# Side-chain swaps in a nanobody against a Nocardia oxidase family protein

How can a binder cover oily side chains without stranding the charges beside them? Burying hydrocarbon is favorable, but a polar group stripped of water needs a new partner. Our site, on a pyridoxamine 5'-phosphate oxidase family protein from Nocardia sp. BMG51109, poses this problem by mixing valine, leucine and aromatic rings with arginines and carboxylates.

Target: MTSRLSVSHLLPPDEALRRLATVRFGRLVYSRRALLAVHPVDHLVDDGVIVVHTDPATLTLTGHRQVVAYEADSIDNDTRVGWHVTVEGVVEEVGEPDRLRWYQEVWHPAAVAGRLLRIHPEIVTGAEYRGPATIMTG

Starting nanobody (VHH): EVKLVESGGGLVQPGGSLRLSCAASGSDADFTIMGWYRQTPGKQRDLVADIYLGGDTNYGDSVKGRFTISRDNTKNTVYLQMNSLKPEDTAVYYCYGVGYNAKKYWGQGTQVTVSS

A model of the two together, with the target as the first chain:
């Protein structure tokens, strides 16, 4: 295997969050019984905060500081051009009736039933990929 | 100030086609979701279709297979191709956008009338 991935550009946190907003879903990563669990969930970006729509059983909230990871990407399977974003931050439930109604009015997640969580980013990492470099022998 | 301007509505016979356009203008008119709702008199607005910046789409059940949503991100414009139109598609069609801060913006609406 001699293929080389093209040099990625690191995305500033604000641009990484903008990229996250362009896709419909990602993967929520959390701790479960001392192991990592990964679930695909729909998301919406709200002024730098990640709102996710989850199955009620996906994550048990402790009421204390609880950090999760969230990641999404848009990388073409053939060219490997695209981007990947990871967010780590504190998760909490969206319980306010007016906020729940507002998200229901602006956003249509794939699953009908569920609950909303919000992730407050503390670490945002983004990278842009240009695909494998073509090595020419002249 | 952000504006959404619809065009392409009108009168068409059953079985016909129309193409709606909605252009977003103004500073920060960078919508993560754009789409269409429709409203008949005395009823709430119903989702017709929406589309994310990345291309993912969502359709209302009554229009699946007949309507196609698309967007041109360089022009901040969303399109709705409406084929096989039926009298029950008669409504005011509202363009909408959801901004980076999850704020929702509405257009003024354009009338679509399907009648013989």
């Amino acid at each position: 295997m001699t293929s080389r991935l093209s040099v990625s550009h690191l995305l500033p946190p604000d641009e990484a969050l903008r990229r996250l907003a362009t896709v419909r879903f990602g993967r929520l990563v959390y701790s479960r019984r001392a192991l990592l669990a990964v679930h695909p969930v729909d998301h919406l970006v709200d002024d730098g905060v990640i709102v996710v729509h989850t199955d009620p059983a996906t994550l048990t909230l402790t009421g204390h500081r609880q950090v999760v990871a969230y990641e999404a990407d848009s990388i073409d399977n053939d060219t490997r051009v695209g981007w990947h974003v990871t967010v780590e931050g504190v998760v909490e439930e969206v319980g306010e009736p007016d906020r729940l109604r507002w998200y229901q009015e602006v956003w249509h997640p794939a699953a009908v039933a569920g609950r909303l969580l919000r992730i407050h980013p503390e670490i945002v990492t983004g990278a842009e990929y240009r695909g494998p470099a073509t090595i020419m022998t002249g | 100030e952000v504006k959404l301007v619809e065009s392409g509505g009108g009168l068409v016979q059953p079985g016909g086609s129309l193409r709606l356009s909605c252009a977003a203008s103004g500073s920060d008119a960078d919508f993560t979701i754009m789409g269409w709702y429709r409203q008949t008199p005395g009823k709430q607005r119903d989702l017709v279709a929406d589309i994310y910046l990345g291309g993912d789409t969502n359709y209302g059940d009554s229009v699946k297979g007949r309507f196609t949503i698309s967007r041109d991100n360089t022009k901040n414009t969303v399109y709705l191709q409406m084929n096989s139109l039926k009298p029950e598609d008669t409504a005011v069609y509202y363009c909408y956008g959801v901004g980076y801060n999850a704020k929702k913006y509405w257009g003024q609406g354009t009338q679509v009338t399907v009648s013989s």

All structures and binding outcomes here are computed predictions, not measurements. Numbering runs sequentially along each chain, without an antibody scheme. Swaps are always in the binder, and each mutant is compared with the reference, the best design so far.

## Tyr52Asp and Tyr96Gly

Introduced into the binder, Tyr52Asp and Tyr96Gly compromise predicted affinity. In CDR2, Tyr52 lies against target Val23 and Arg24 and hydrogen-bonds to target Trp107, while Tyr96 in CDR3 makes no lasting contact. The mutant cannot be placed reliably. Aspartate probably covers too little surface, though glycine might also loosen the binder's fold.

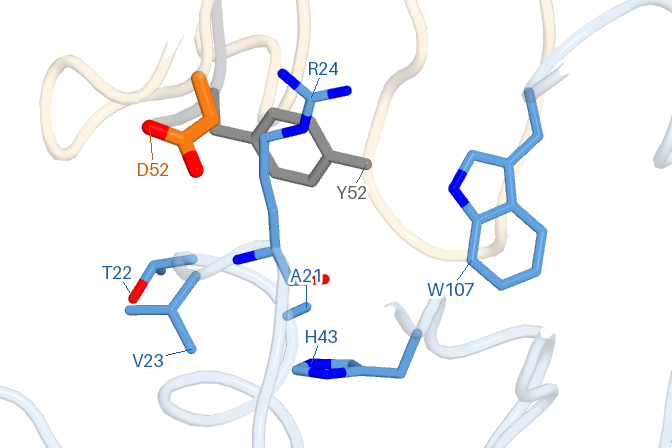
Tyr52Asp near target Val23, Arg24 and Trp107, with the old side chain gray, the new one orange and target residues blue. Each close-up shows one of several predicted models, with close polar atoms joined by dashes; the text goes by what most predictions agree on, which may be fewer bonds.

## Tyr100Arg, Asn101Tyr and Ala102Met

For Tyr100Arg, Asn101Tyr and Ala102Met, predicted binding is lower. In the reference, CDR3's Tyr100 rests on target Leu17, Arg18 and Ala21, Asn101 on target Asp47, and Ala102 on target Asp46. The new binding geometry is uncertain, but arginine may be repelled by target Arg18, and the other two swaps may crowd the loop.

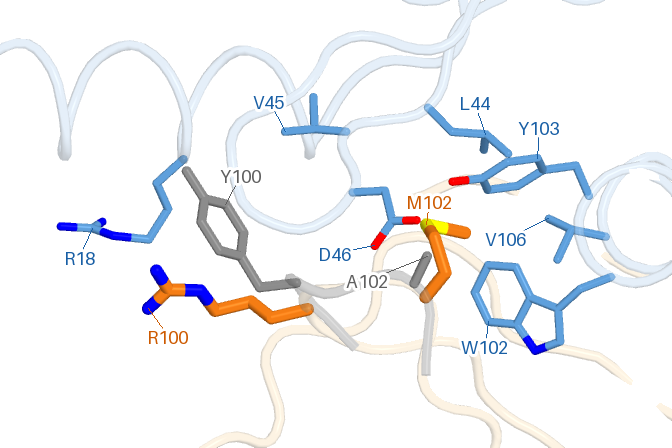
Tyr100Arg and Ala102Met with target Arg18, Leu44, Asp46 and Tyr103.

## Ile33Phe and Leu53Trp

With Ile33Phe and Leu53Trp, expected affinity decreases relative to the reference. Ile33 in CDR1 only grazes target Leu44 and Val106, and Leu53 in CDR2 leans on target Thr22. Rigid rings might fit these spaces poorly, but without a dependable structure the cause stays open.

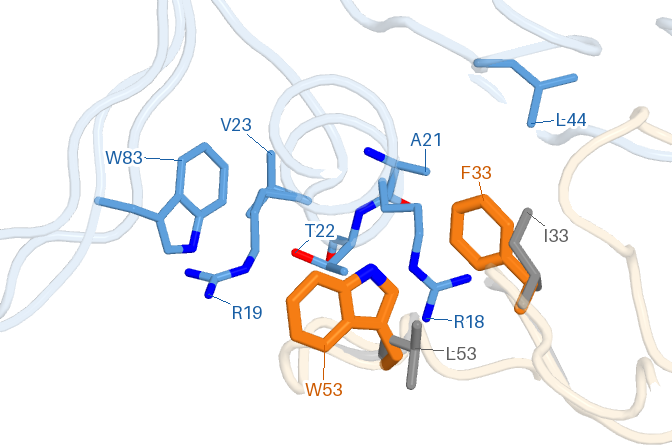
Ile33Phe and Leu53Trp laid onto the earlier design's pose, near target Thr22, Val23 and Leu44.

## Thr32Tyr and Lys104Arg

Introducing Thr32Tyr and Lys104Arg weakens predicted affinity, so the starting design remains the reference. Thr32 in CDR1 sits against target Ala21. Lys104 in CDR3 touches target Val106 and hydrogen-bonds to the backbone of target Glu105. No clear binding mode emerges. Arginine keeps the charge, so either its different shape or tyrosine's bulk may be responsible.

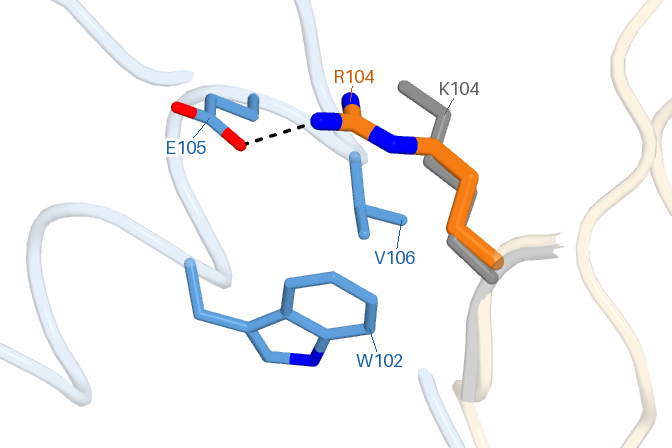
Lys104Arg beside target Trp102, Glu105 and Val106.

## Tyr52Trp, Tyr100Phe and Ala102Val

For Tyr52Trp, Tyr100Phe and Ala102Val, predicted binding is higher, and this mutant becomes the reference. Trp52 gives up the hydrogen bond to target Trp107 but reaches target Leu44 as well as Val23 and Arg24. Phe100 keeps target Arg18 and Ala21, losing Leu17 and a backbone hydrogen bond with target Asp47. Val102 retains target Asp46, adds Tyr103, and hydrogen-bonds through its own backbone to target Trp102.

Neighbors adjust too. Binder Asn101 now bonds to the target's Asp47 backbone, and binder Lys104 shifts its backbone partner from target Glu105 to Trp102. Broader nonpolar contact plausibly helps, though no single swap can take the credit.

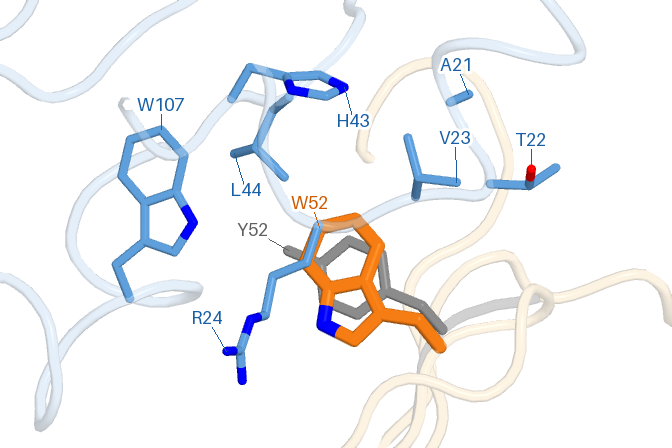
Tyr52Trp among target Val23, Arg24, Leu44 and Trp107.

## Asn58Leu and Phe100Trp

With Asn58Leu and Phe100Trp, modelled affinity increases relative to the reference, and both are carried forward. Asn58 in CDR2 hardly reaches target Arg24, whereas leucine settles against it and target His108. Framework Tyr37 also comes to rest on that histidine. Trp100 keeps the same partners, target Arg18 and Ala21, and may cover them more fully. An arginine's hydrocarbon stem and flat head both offer surface that nonpolar groups can use.

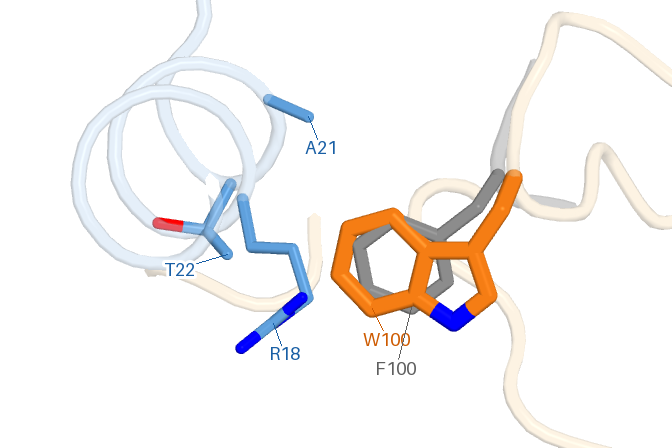
Phe100Trp beside target Arg18, Ala21 and Thr22.

## Leu58Asn and Val102Ala

Introduced together, Leu58Asn and Val102Ala severely compromise predicted affinity. Both restore starting residues. They remove the leucine lying on target Arg24 and His108, and trim the valine now nestled among target Leu44, Asp46, Trp102 and Tyr103. The complex is no longer well defined, perhaps because two separate patches lose nonpolar contact at once.

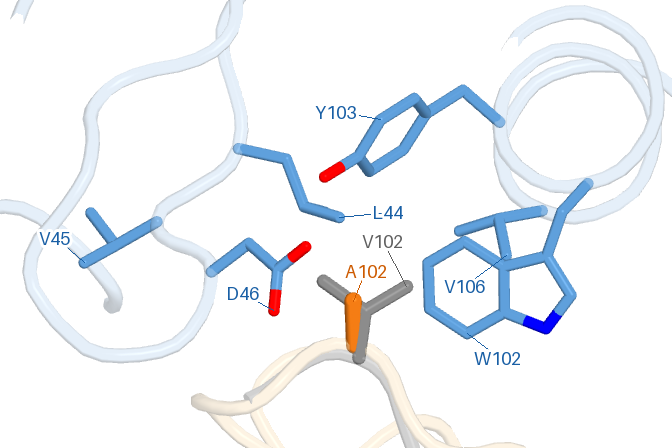
Val102Ala among target Leu44, Asp46, Trp102 and Tyr103.

## Gly54Ile, Trp100Gln and Lys104Tyr

For Gly54Ile, Trp100Gln and Lys104Tyr, predicted binding is much lower. Gly54 in CDR2 pairs backbone to backbone with target Thr22, a close approach that isoleucine could obstruct. Glutamine removes the ring over target Arg18 and Ala21, and tyrosine cannot reproduce the salt bridge Lys104 now makes with target Glu105. With no trustworthy structure, all three remain suspects.

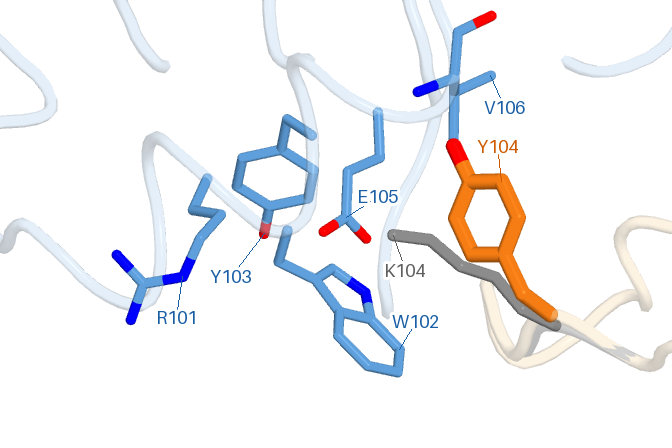
Lys104Tyr laid onto the earlier design's pose, near target Trp102, Glu105 and Val106.

## Ile33Arg and Thr57Gln

With Ile33Arg and Thr57Gln, expected affinity increases, giving a new reference. Where isoleucine only brushes the target, Arg33 lies along target Val106 and hydrogen-bonds to its backbone. A long side chain with a donor tip can plausibly serve both needs. In CDR2, Thr57 has no stable contact by this stage, and Gln57 merely skims target Arg24.

Binder Val102 and Lys104 also gain target Val106, and Trp52 gains target Thr22, while binder Tyr37 leaves target His108. The contacts point toward Arg33, although its effect is not isolated.

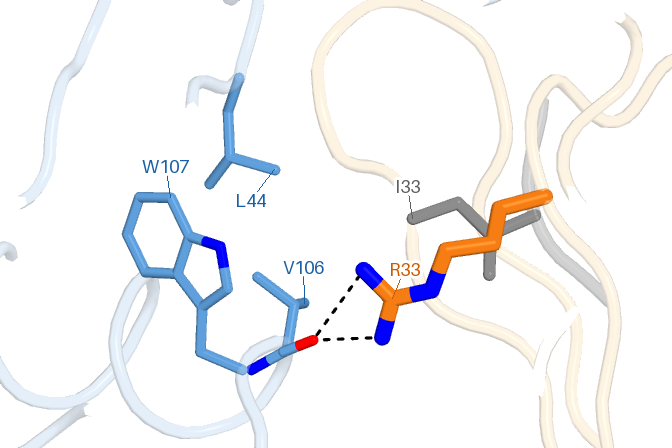
Ile33Arg near target Leu44, Val106 and Trp107.

## Thr32Trp, Val98Phe and Asn101His

Introducing Thr32Trp, Val98Phe and Asn101His greatly weakens predicted affinity. In the reference, Thr32 meets target Ala21, Val98 in CDR3 meets target Val106, and Asn101 bonds to the backbone of target Asp47. The mutant finds no convincing placement. Each swap puts a ring where a compact side chain already makes contact, so crowding is a reasonable guess.

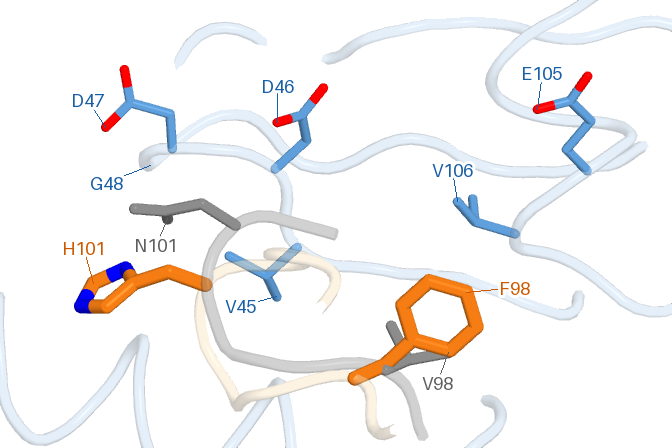
Asn101His and Val98Phe near target Asp46, Asp47 and Val106.

## Arg33Glu and Val102Ile

For Arg33Glu and Val102Ile, computed binding is far lower, and the bound arrangement is unresolved. Glutamate cannot donate arginine's hydrogen bond to the backbone of target Val106. Isoleucine adds only one carbon, but Val102 is already surrounded by target Leu44, Asp46, Tyr103 and Val106, so even that might be too much.

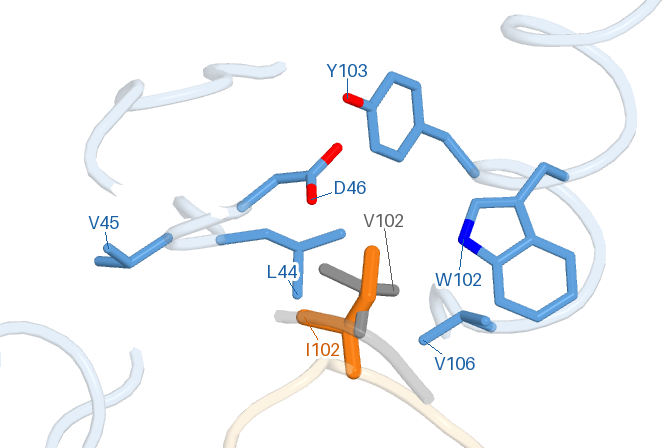
Val102Ile among target Leu44, Asp46, Tyr103 and Val106.

## Leu53Asn and Val102Ala

With Leu53Asn and Val102Ala, predicted affinity drops sharply relative to the reference. Asparagine replaces leucine's nonpolar contact on target Thr22 with an amide, while alanine probably underfills the space between target Leu44, Tyr103 and Val106. The mutant's position is uncertain. A second large loss involving Val102Ala suggests that valine matters, though another swap accompanies it each time.

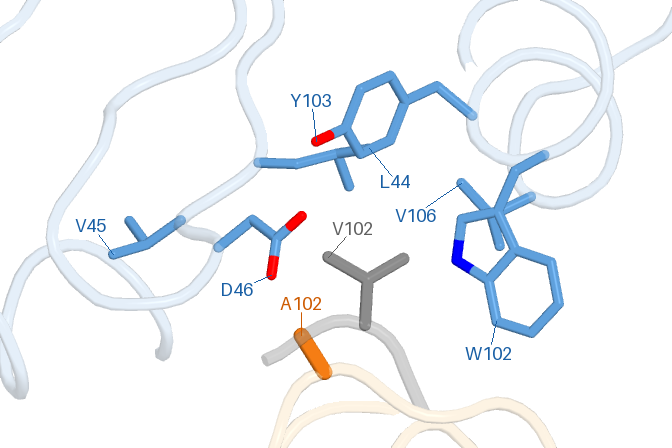
Val102Ala laid onto the earlier design's pose, near target Leu44, Tyr103 and Val106.

## Arg33Tyr and Leu58Pro

Introduced into the binder, Arg33Tyr and Leu58Pro badly compromise predicted affinity, leaving no reliable picture of the complex. Tyrosine can donate a hydrogen bond, but its stiff ring may not reach the backbone of target Val106 as arginine does. Proline removes the leucine resting on target Arg24 and could distort the binder's backbone.

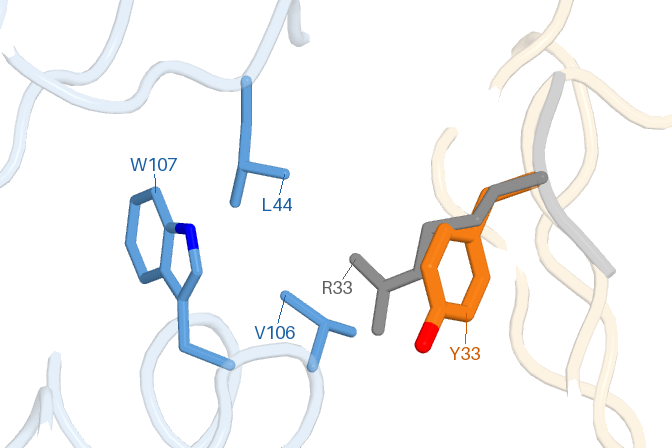
Arg33Tyr laid onto the earlier design's pose, near target Leu44, Val106 and Trp107.

## Trp52Tyr and Trp100Tyr

For Trp52Tyr and Trp100Tyr, predicted binding is much lower. Here the contacts can be compared directly. Tyr52 keeps target Val23 and Arg24 but loses Thr22, and Tyr100 still covers target Arg18 and Ala21. Binder Val102 loses target Leu44, while binder Tyr37 gains a hydrogen bond to target His108. These modest changes do not fully explain so large a drop, although tryptophan's broader face may matter at either position.

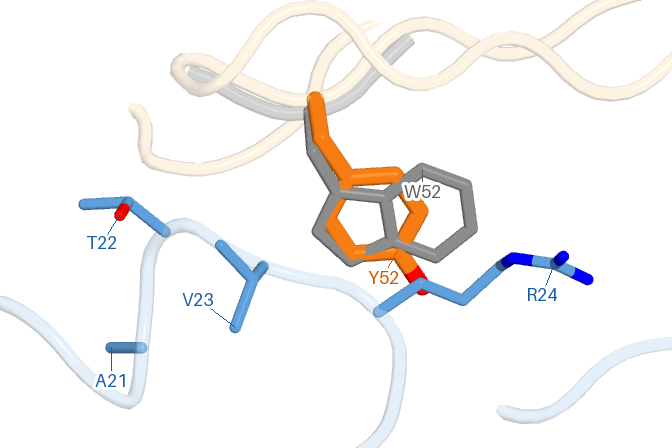
Trp52Tyr beside target Thr22, Val23 and Arg24.

## Gly54Lys and Lys104Pro

With Gly54Lys and Lys104Pro, expected affinity falls far below the reference, and the model settles on no clear orientation. Lysine at 54 could disturb the backbone pairing with target Thr22 and brings positive charge toward an arginine-bearing patch. Proline can supply neither Lys104's salt bridge to target Glu105 nor its hydrogen bond to the backbone of target Trp102.

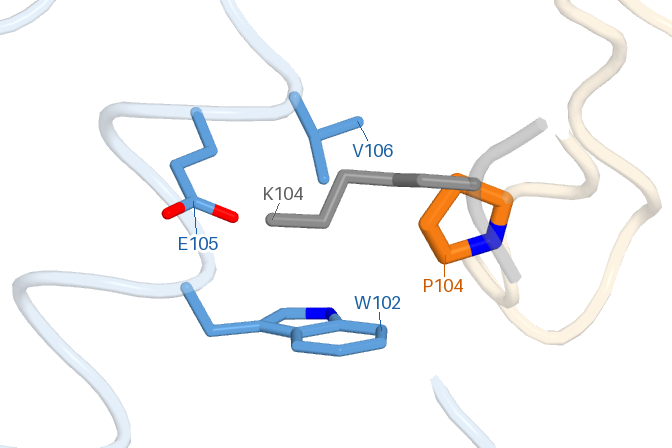
Lys104Pro beside target Trp102, Glu105 and Val106.

## The resulting design

The best design overall carries Ile33Arg, Tyr52Trp, Thr57Gln, Asn58Leu, Tyr100Trp and Ala102Val. Its interface is modelled with confidence, and its predicted binding is far better than that of the starting nanobody.

Final nanobody: EVKLVESGGGLVQPGGSLRLSCAASGSDADFTRMGWYRQTPGKQRDLVADIWLGGDQLYGDSVKGRFTISRDNTKNTVYLQMNSLKPEDTAVYYCYGVGWNVKKYWGQGTQVTVSS

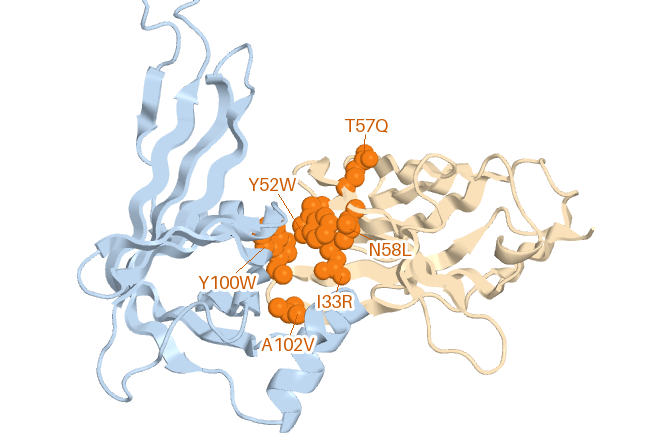
The whole final complex, with the target pale blue, the binder pale orange and side chains that differ from the start as orange spheres.

## What this target wants

The predictions favor broad nonpolar coverage of the target's stretch from Arg18 to Arg24. Binder Trp100 covers target Arg18 and Ala21, binder Trp52 spans target Thr22 to Arg24, and binder leucines 53 and 58 flank it. Around target Leu44, Tyr103 and Val106 they favor compact hydrocarbon, with valine at binder positions 98 and 102.

Favored polar groups have definite partners: binder Arg33 and Asn101 with the target backbone at Val106 and Asp47, and binder Lys104 with target Glu105 and the Trp102 backbone. Glycine at binder 54 appears to leave room for backbone pairing with target Thr22.

The predictions disfavor rings at binder 32, 33, 98 and 101, larger residues at 54, nonaromatic polar residues at 52 and 100, proline at 58, and replacing Val102 or Lys104. Because every mutant combines swaps, these position-by-position preferences remain inferences.